Q: The target is a VOC family protein from Sphingomonas: MPVLSGSTVIAFLYTTDVERCIRWYGDVLALEARSRDEYGAELVVSGAPGAMVRVTALPSFTPSEHPVVGWDVPDMAAVGRALGDKGVRFTIYDGMGQDEHGICTSPDGKSRLAWFSDPDGNVLMLTETVR
The starting antibody Fv is: VH: EVQLVQSGPELKKPGASVKVSCKASGYTRSLFFINWVRQAPGQGLEWMGWIMVSLGMITYADDFKGRFVFSLDTSVSTAYLQISSLKAEDTAVYYCERVTKNSNWGQGTLVTVSS VL: DIQVTQSPSSLSASVGDRVTITCITSTDGPIYLNWYQQKPGKVPKLLISGASDLQPGVPSRFSGSGSGTDFTLTISSLQPEDVATYYCLQVKNMMRTFGQGTKVEIK

Modelled complex:
């Protein structure tokens, strides 16, 4: 029996304002709050349960510079436009070689990469397989 | 303001190894690439690869796959270049560069490989 | 394997002359091109990013232009402090390739 048989992955991230966080993820990424309490919430993709994101309240914290959660997407440009319509832009890192939309291609040419942040400064990452 | 301070010059024999350090003073939570660039005496600049501190990504230029290893110790904000099985043609100045809008360079580390 | 070819490899010009350095890449597609200056005994310094974006503190006599595979660095009026070797740097797919360099001297 594999050790994690029947298990579901949870990604953990933090917020100083749980209600704002739930609203942002719902409005921007269409994640539903499956459960919530005074300490945080569990966020899932609406109608397609899988890995979840657990947001936990802290009075203050310093967000990581590393991506804390990410998604492999079928169409990076379309996702970028949808985020832009909601006022969210991909982060520009000087010298990385991103296009004007903040998208770059991995060294092997096989993946497109992009990053953005939530209101707490948590870094989120998207990948797309190049056809 | 981030400054990059590299370790001092090295004199090595063929077949030895060397580890060049590149310490970022003032380094913070900003996402940066650290590039490694080689310049042999009297020659041009040659990109060796990069390590992206925040994303943990490492890429080597084709000519530098194998004997050249980049690593990082975030606890002391220091990037390392290790070169194994040194050859005479490895004699060069090795620079680290922080990939930012302003392009900060370390002062360079001369590695001399001589019998 | 990406090739980036600079020309000329060296040049000598008088103070006040217009100097042009060309960088030609061997690949098509989106690229990001930078220009660096390396004065004798000094570390390289970024002058131009994204083919034409002049860096803060760089004199306005420096300019960059070009697209596709052909890129140019221009010094409109060469000054004594511009004696240096100039390098273009191509960035594509997060990979970087320096040109061979152009040594600029005052005659």
């Amino acid at each position: 029996m594999p050790v994690l048989s029947g298990s579901t992955v949870i990604a953990f991230l933090y917020t100083t304002d749980v209600e704002r966080c739930i609203r942002w993820y719902g409005d921007v990424l269409a994640l539903e709050a499956r459960s919530r309490d005074e300490y945080g919430a569990e966020l899932v993709v609406s109608g397609a349960p899988g890995a979840m994101v657990r947001v936990t309240a802290l009075p203050s914290f310093t967000p990581s510079e590393h991506p804390v959660v990410g998604w492999d997407v079928p169409d990076m440009a379309a996702v970028g436009r949808a985020l832009g319509d909601k006022g969210v832009r991909f982060t520009i890192y000087d010298g990385m070689g991103q296009d004007e939309h903040g998208i770059c291609t991995s060294p092997d040419g096989k993946s497109r990469l992009a990053w953005f942040s939530d209101p707490d400064g948590n870094v989120l990452m998207l990948t797309e397989t190049v056809r | 303001e981030v400054q990059l301070v590299q370790s001092g010059p090295e004199l090595k024999k063929p077949g030895a190894s060397v580890k060049v350090s590149c310490k970022a003073s003032g380094y913070t939570r900003s996402l940066f690439f650290i590039n490694w660039v080689r310049q042999a005496p009297g020659q041009g600049l040659e990109w060796m690869g990069w390590i992206m501190v925040s994303l943990g990504m490492i890429t080597y230029a084709d000519d530098f796959k194998g004997r050249f290893v980049f690593s990082l110790d975030t606890s002391v904000s220091t990037a390392y270049l290790q070169i194994s099985s040194l050859k005479a043609e490895d004699t060069a100045v090795y620079y680290c560069e922080r990939v930012t809008k302003n392009s900060n360079w370390g002062q360079g580390t001369l590695v001399t490989v001589s019998s | 394997d990406i090739q980036v070819t600079q020309s000329p490899s060296s040049l000598s010009a008088s103070v006040g002359d217009r100097v042009t350095i060309t960088c030609i890449t061997s690949t098509d597609g989106p690229i990001y091109l930078n220009w660096y200056q390396q004065k004798p005994g000094k570390v390289p310094k970024l002058l131009i990013s994204g083919a034409s974006d002049l860096q803060p503190g760089v004199p306005s006599r420096f300019s960059g232009s070009g697209s596709g595979t052909d890129f140019t660095l221009t010094i409109s009026s060469l000054q004594p402090e511009d004696v240096a070797t100039y390098y273009c740097l191509q960035v594509k797919n997060m990979m970087r390739t320096f040109g061979q360099g152009t040594k600029v001297e005052i005659k």
Where do they meet?

A: Mostly at the target's loops: E65–P67, Y93–G97 and C104–P107, with strand residues L113, W115 and V123 alongside. Antibody residues carry H: or L: for heavy or light chain, numbered sequentially along each; unprefixed residues are the target's. All structures and binding effects here are predictions, not measurements.

Q: What do H:S30→Y in CDR-H1 and L:N93→D in CDR-L3 do?

A: Computed binding goes down. The aspartate adds hydrogen bonds to the G97 and T105 backbones, but the tyrosine only grazes E65, where serine's backbone made a hydrogen bond. H:K101 also loses its bond to D94. The losses may outweigh the gains, and the starting design stays.

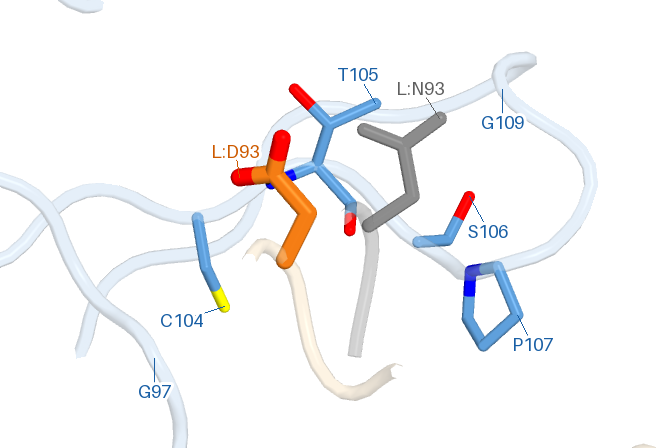
L:N93→D near G97 and T105, with the old side chain gray, the new one orange and target residues blue. Here and below, any dashes link polar atoms that lie close in one sampled model; the discussion ignores those that don't recur across predictions.

Q: What about H:W50→F, H:V53→S, H:K101→W and L:M94→S?

A: This mutant is predicted to bind far worse, with no reliable pose. H:K101 had engaged D94, and L:M94 had rested against M96, C104, T105 and P107. Replacing a positive charge and a long nonpolar side chain could undo both interactions, though neither is tested alone.

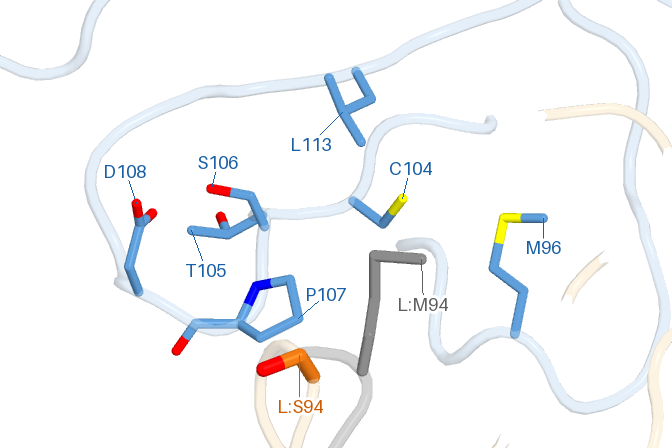
L:M94→S laid onto the earlier pose, near M96, C104 and P107.

Q: And H:L31→K, H:V99→L, L:N93→R and L:R96→H?

A: The modelled interaction gets stronger, making this the best design so far. Their own contacts change little: H:K31 still meets Y93, L:R93 meets T105, L:H96 keeps the hydrogen bond to G95's backbone, and H:L99 loosens from G95. Elsewhere, H:M52 and H:L55 reach Y93 and H:F33 reaches D94, which may offset lost hydrogen bonds to E65 and D94.

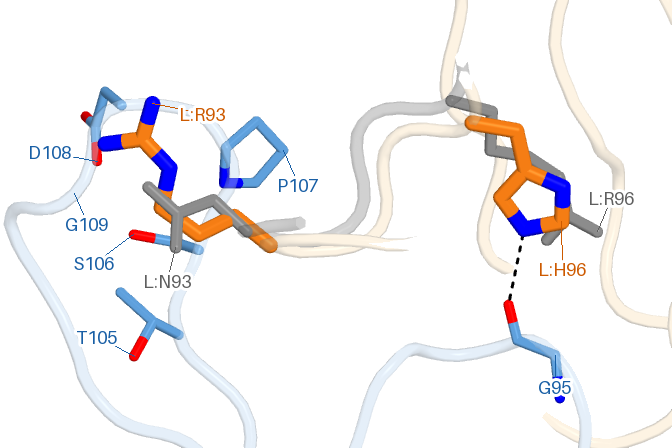
L:N93→R and L:R96→H near T105 and G95.

Q: Building on that, H:F33→H, H:G56→E, L:R93→Y and L:M95→Y?

A: Computed binding drops sharply, and no dependable pose emerges. H:F33 had covered D94–M96, while L:M95 lay against P107. A more polar ring at H:33, or glutamate replacing the tiny glycine beside H66, might disrupt the fit.

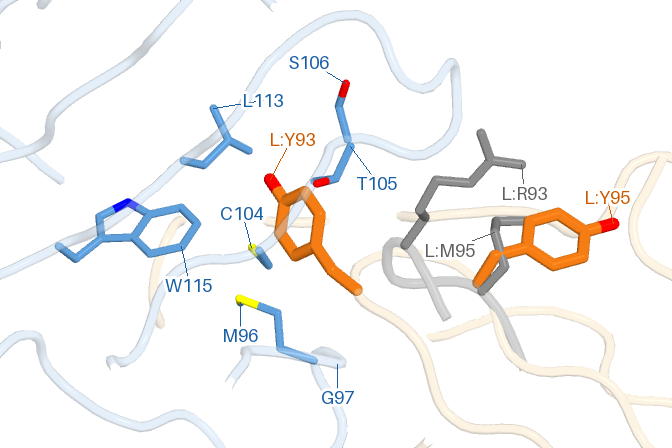
L:R93→Y and L:M95→Y laid onto the earlier pose, near C104, T105 and S106.

Q: How about H:L55→V in CDR-H2 with H:L99→F in CDR-H3?

A: It is predicted to bind worse. Phenylalanine settles against G95, but the shorter valine loses P67 while keeping Y93 and W115. Leucine's reach may matter in this hydrophobic patch.

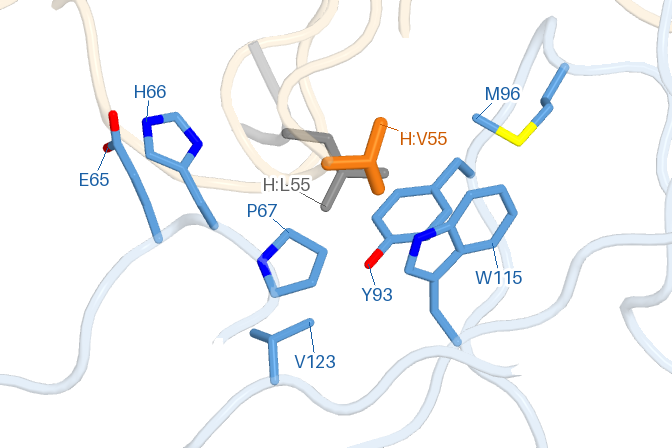
H:L55→V among P67, Y93 and W115.

Q: And H:L55→V with H:L99→I instead?

A: The modelled interaction is weaker than in the best design so far. Isoleucine, like leucine, only brushes D94 and G95. Valine picks up M96 but again misses P67, making it the likelier culprit in both mutants.

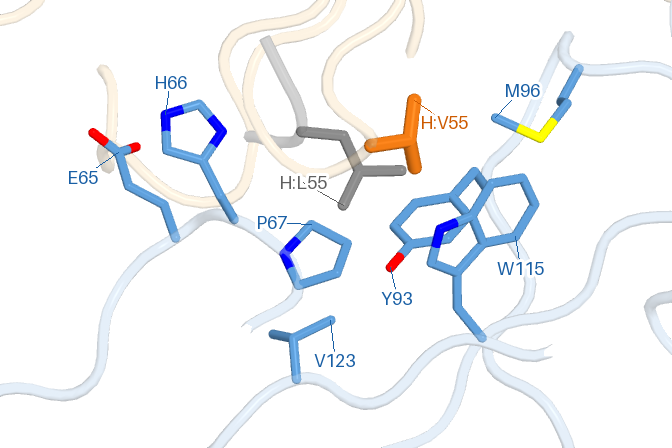
H:L55→V near P67, M96 and W115.

Q: What happens with H:F33→L, H:M52→F, H:S54→V and H:L55→T?

A: Computed binding goes down. H:F52 adds W115, and H:V54 trades E65 for P67 and Y93. However, H:L33 loses D94, and the small, polar H:T55 gives up Y93 and W115. The neighbours' gains apparently do not compensate.

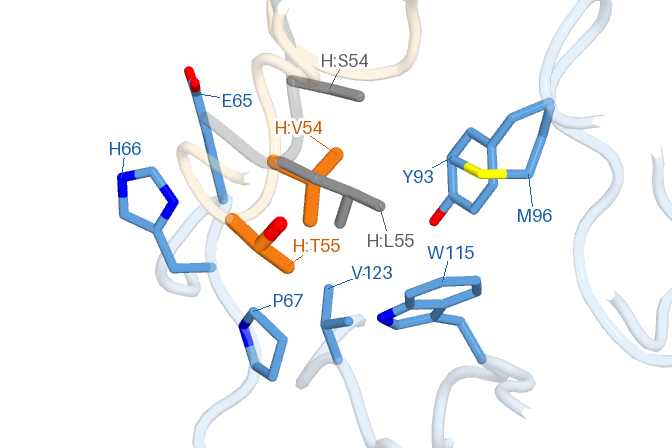
H:L55→T and H:S54→V near E65, P67, Y93 and W115.

Q: And H:F33→S, H:M52→A, H:S54→I and H:L99→K?

A: The prediction is worse binding. H:K99 forms a salt bridge with D94, and H:I54 adds Y93. Yet H:S33 makes no lasting contact and H:A52 scarcely reaches M96, so removing bulk over the Y93–M96 loop probably costs more.

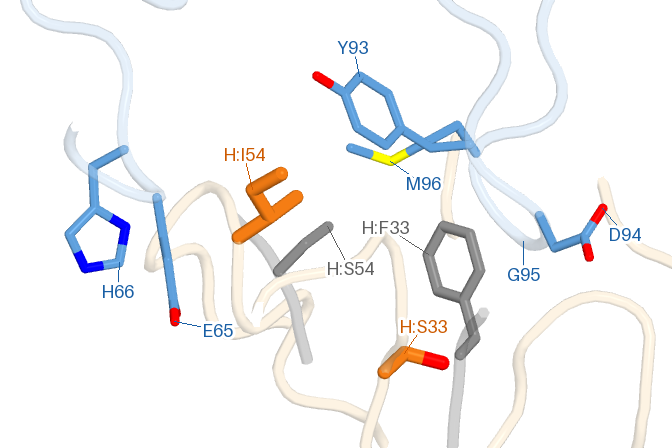
H:S54→I and H:F33→S near E65 and Y93–M96.

Q: What of H:V53→S with L:Y32→Q in CDR-L1?

A: Computed binding goes up, and both substitutions join the best design so far. H:S53 just skims E65, L:Q32 has no steady contact, and H:S54 shifts from E65 to Y93. These contacts do not explain the gain.

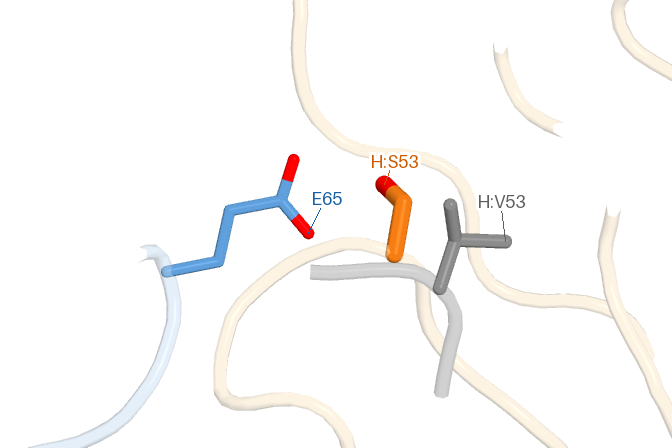
H:V53→S beside E65.

Q: From there, H:F32→Y, H:M52→F, H:T100→N and L:R93→N?

A: This mutant is predicted to bind better and becomes the best design so far. The restored L:N93 hydrogen-bonds to the G97 and T105 backbones, where arginine had only lain along T105, P107 and G109. H:F52 keeps Y93 and M96, H:N100 eases away from D94, and H:Y32 stays clear of the target. Meanwhile E65 gains a salt bridge from H:K31 and hydrogen bonds from H:S54. The added polar pairing plausibly helps, though no substitution can be credited alone.

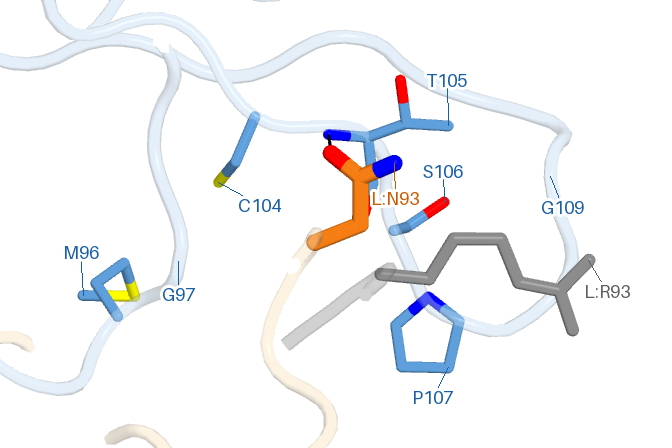
L:R93→N near G97, T105 and P107.

Q: What follows from H:F33→S, H:F52→Y, H:L99→D and L:P30→L?

A: The modelled interaction weakens. Serine abandons most of the ring's contact with Y93–M96, and H:D99 puts a negative charge near D94, probably repelling it. H:Y52 loses M96 while hydrogen-bonding to D94's backbone, and L:L30 reaches D99 on the target.

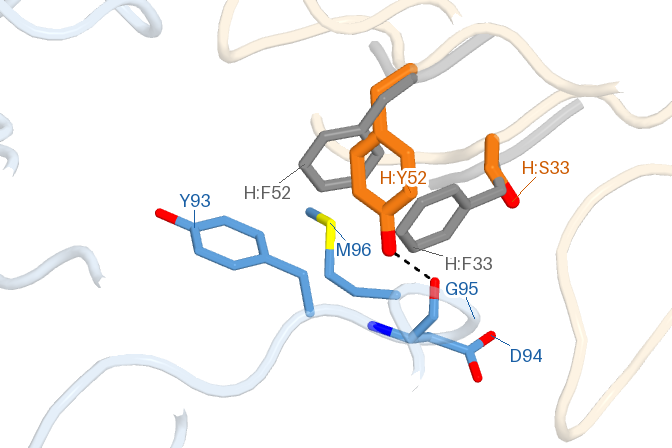
H:F52→Y and H:F33→S along Y93–M96.

Q: And H:F33→N, H:S54→I, H:N100→D and L:K92→Y?

A: Computed binding falls. H:N33 exchanges broad ring contact for a hydrogen bond to D94's backbone. H:I54 touches E65 but has no hydroxyl to offer it, and H:K31's salt bridge disappears. The other substitutions remain peripheral, so these losses are the likelier cause.

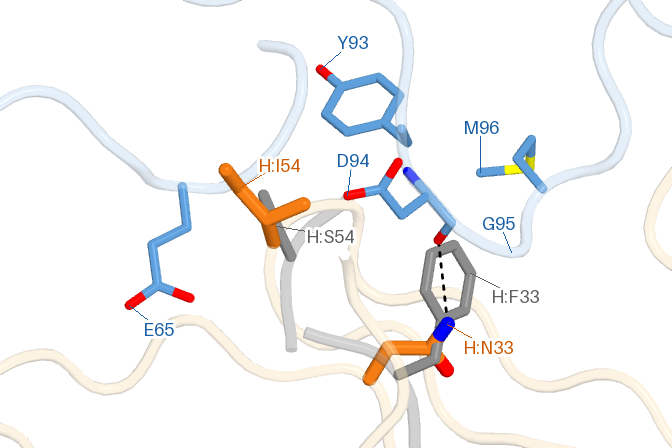
H:F33→N and H:S54→I near D94 and E65.

Q: What about H:S54→V with L:N93→R?

A: It is predicted to bind worse. Valine and arginine still touch E65 and T105 respectively, but the hydrogen bonds at both positions vanish, as do the salt bridges to E65 and D94. Mere contact seems a poor replacement for polar pairing here.

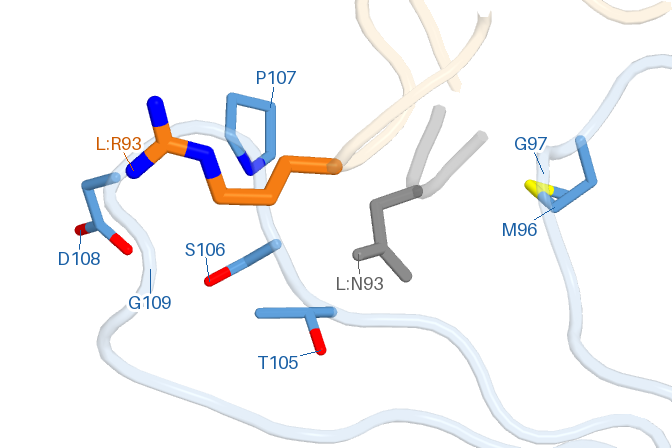
L:N93→R near G97 and T105.

Q: And H:F33→W, H:L55→M, H:M57→F and H:L99→Y?

A: The modelled interaction gets much weaker. Tryptophan holds no steady contact, and H:F57 keeps W115 but loses M96. H:M55 retains leucine's hydrophobic partners, while H:Y99 leans against D94 and G95, and H:K101's salt bridge goes. The larger rings may not fit around this loop.

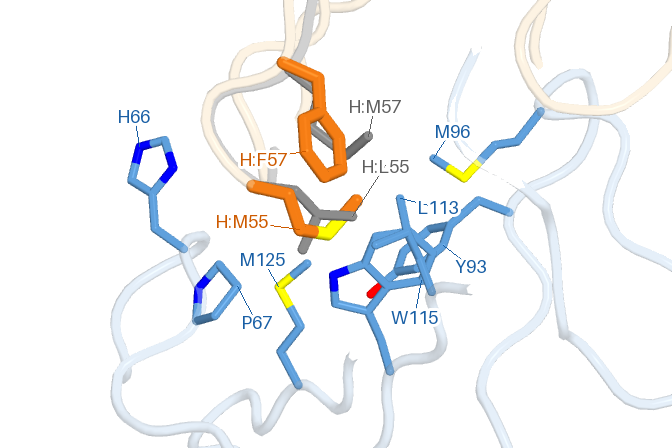
H:L55→M and H:M57→F near P67, M96 and W115.

Q: What do H:F33→L, H:S54→V, H:L55→T and L:N93→R do together?

A: Computed binding goes down steeply. H:L33 loses Y93 and D94, H:T55 loses Y93, H:V54 leaves E65, and L:R93 drops the bonds to G97 and T105. The salt bridges to E65 and D94 also go, so weakened packing probably compounds the polar losses.

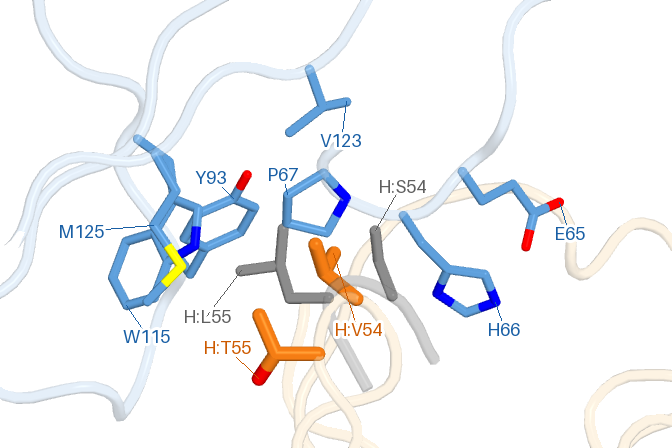
H:L55→T and H:S54→V near E65, P67 and Y93.

Q: Which design comes out best overall?

A: The one carrying H:L31→K, H:F32→Y, H:M52→F, H:V53→S, H:V99→L, H:T100→N, L:Y32→Q and L:R96→H, with L:N93 restored. It is predicted to bind far better than the start, with a confidently modelled interface: VH: EVQLVQSGPELKKPGASVKVSCKASGYTRSKYFINWVRQAPGQGLEWMGWIFSSLGMITYADDFKGRFVFSLDTSVSTAYLQISSLKAEDTAVYYCERLNKNSNWGQGTLVTVSS VL: DIQVTQSPSSLSASVGDRVTITCITSTDGPIQLNWYQQKPGKVPKLLISGASDLQPGVPSRFSGSGSGTDFTLTISSLQPEDVATYYCLQVKNMMHTFGQGTKVEIK

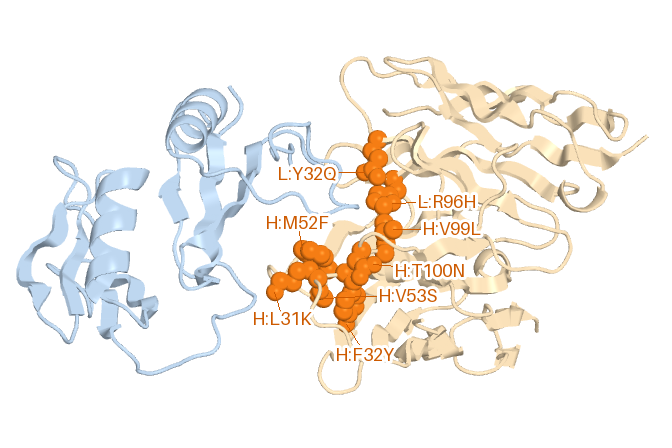
The final complex, with the target pale blue, the binder pale orange and side chains that differ from the start as orange spheres.

Q: What does this target want from a binder?

A: The predictions favor a hydrophobic centre with polar edges, although the substitutions came in groups, so individual preferences are inferred. At the centre, H:F33 and H:F52 cover the Y93–M96 loop, helped by H:W50 and H:M57 at M96. H:L55 spans P67, Y93 and W115, and methionines L:M94 and L:M95 lie against P107.

At the edges, the favored design pairs lysines with acids: H:K31 with E65 and H:K101 with D94. The small hydroxyl side chain of H:S54 also bonds to E65, while L:N93 and L:H96 engage exposed backbone at G97, T105 and G95.

The predictions argue against replacing phenylalanine at H:33, shortening H:L55, putting a branched hydrophobe at H:54, or placing negative charge beside D94.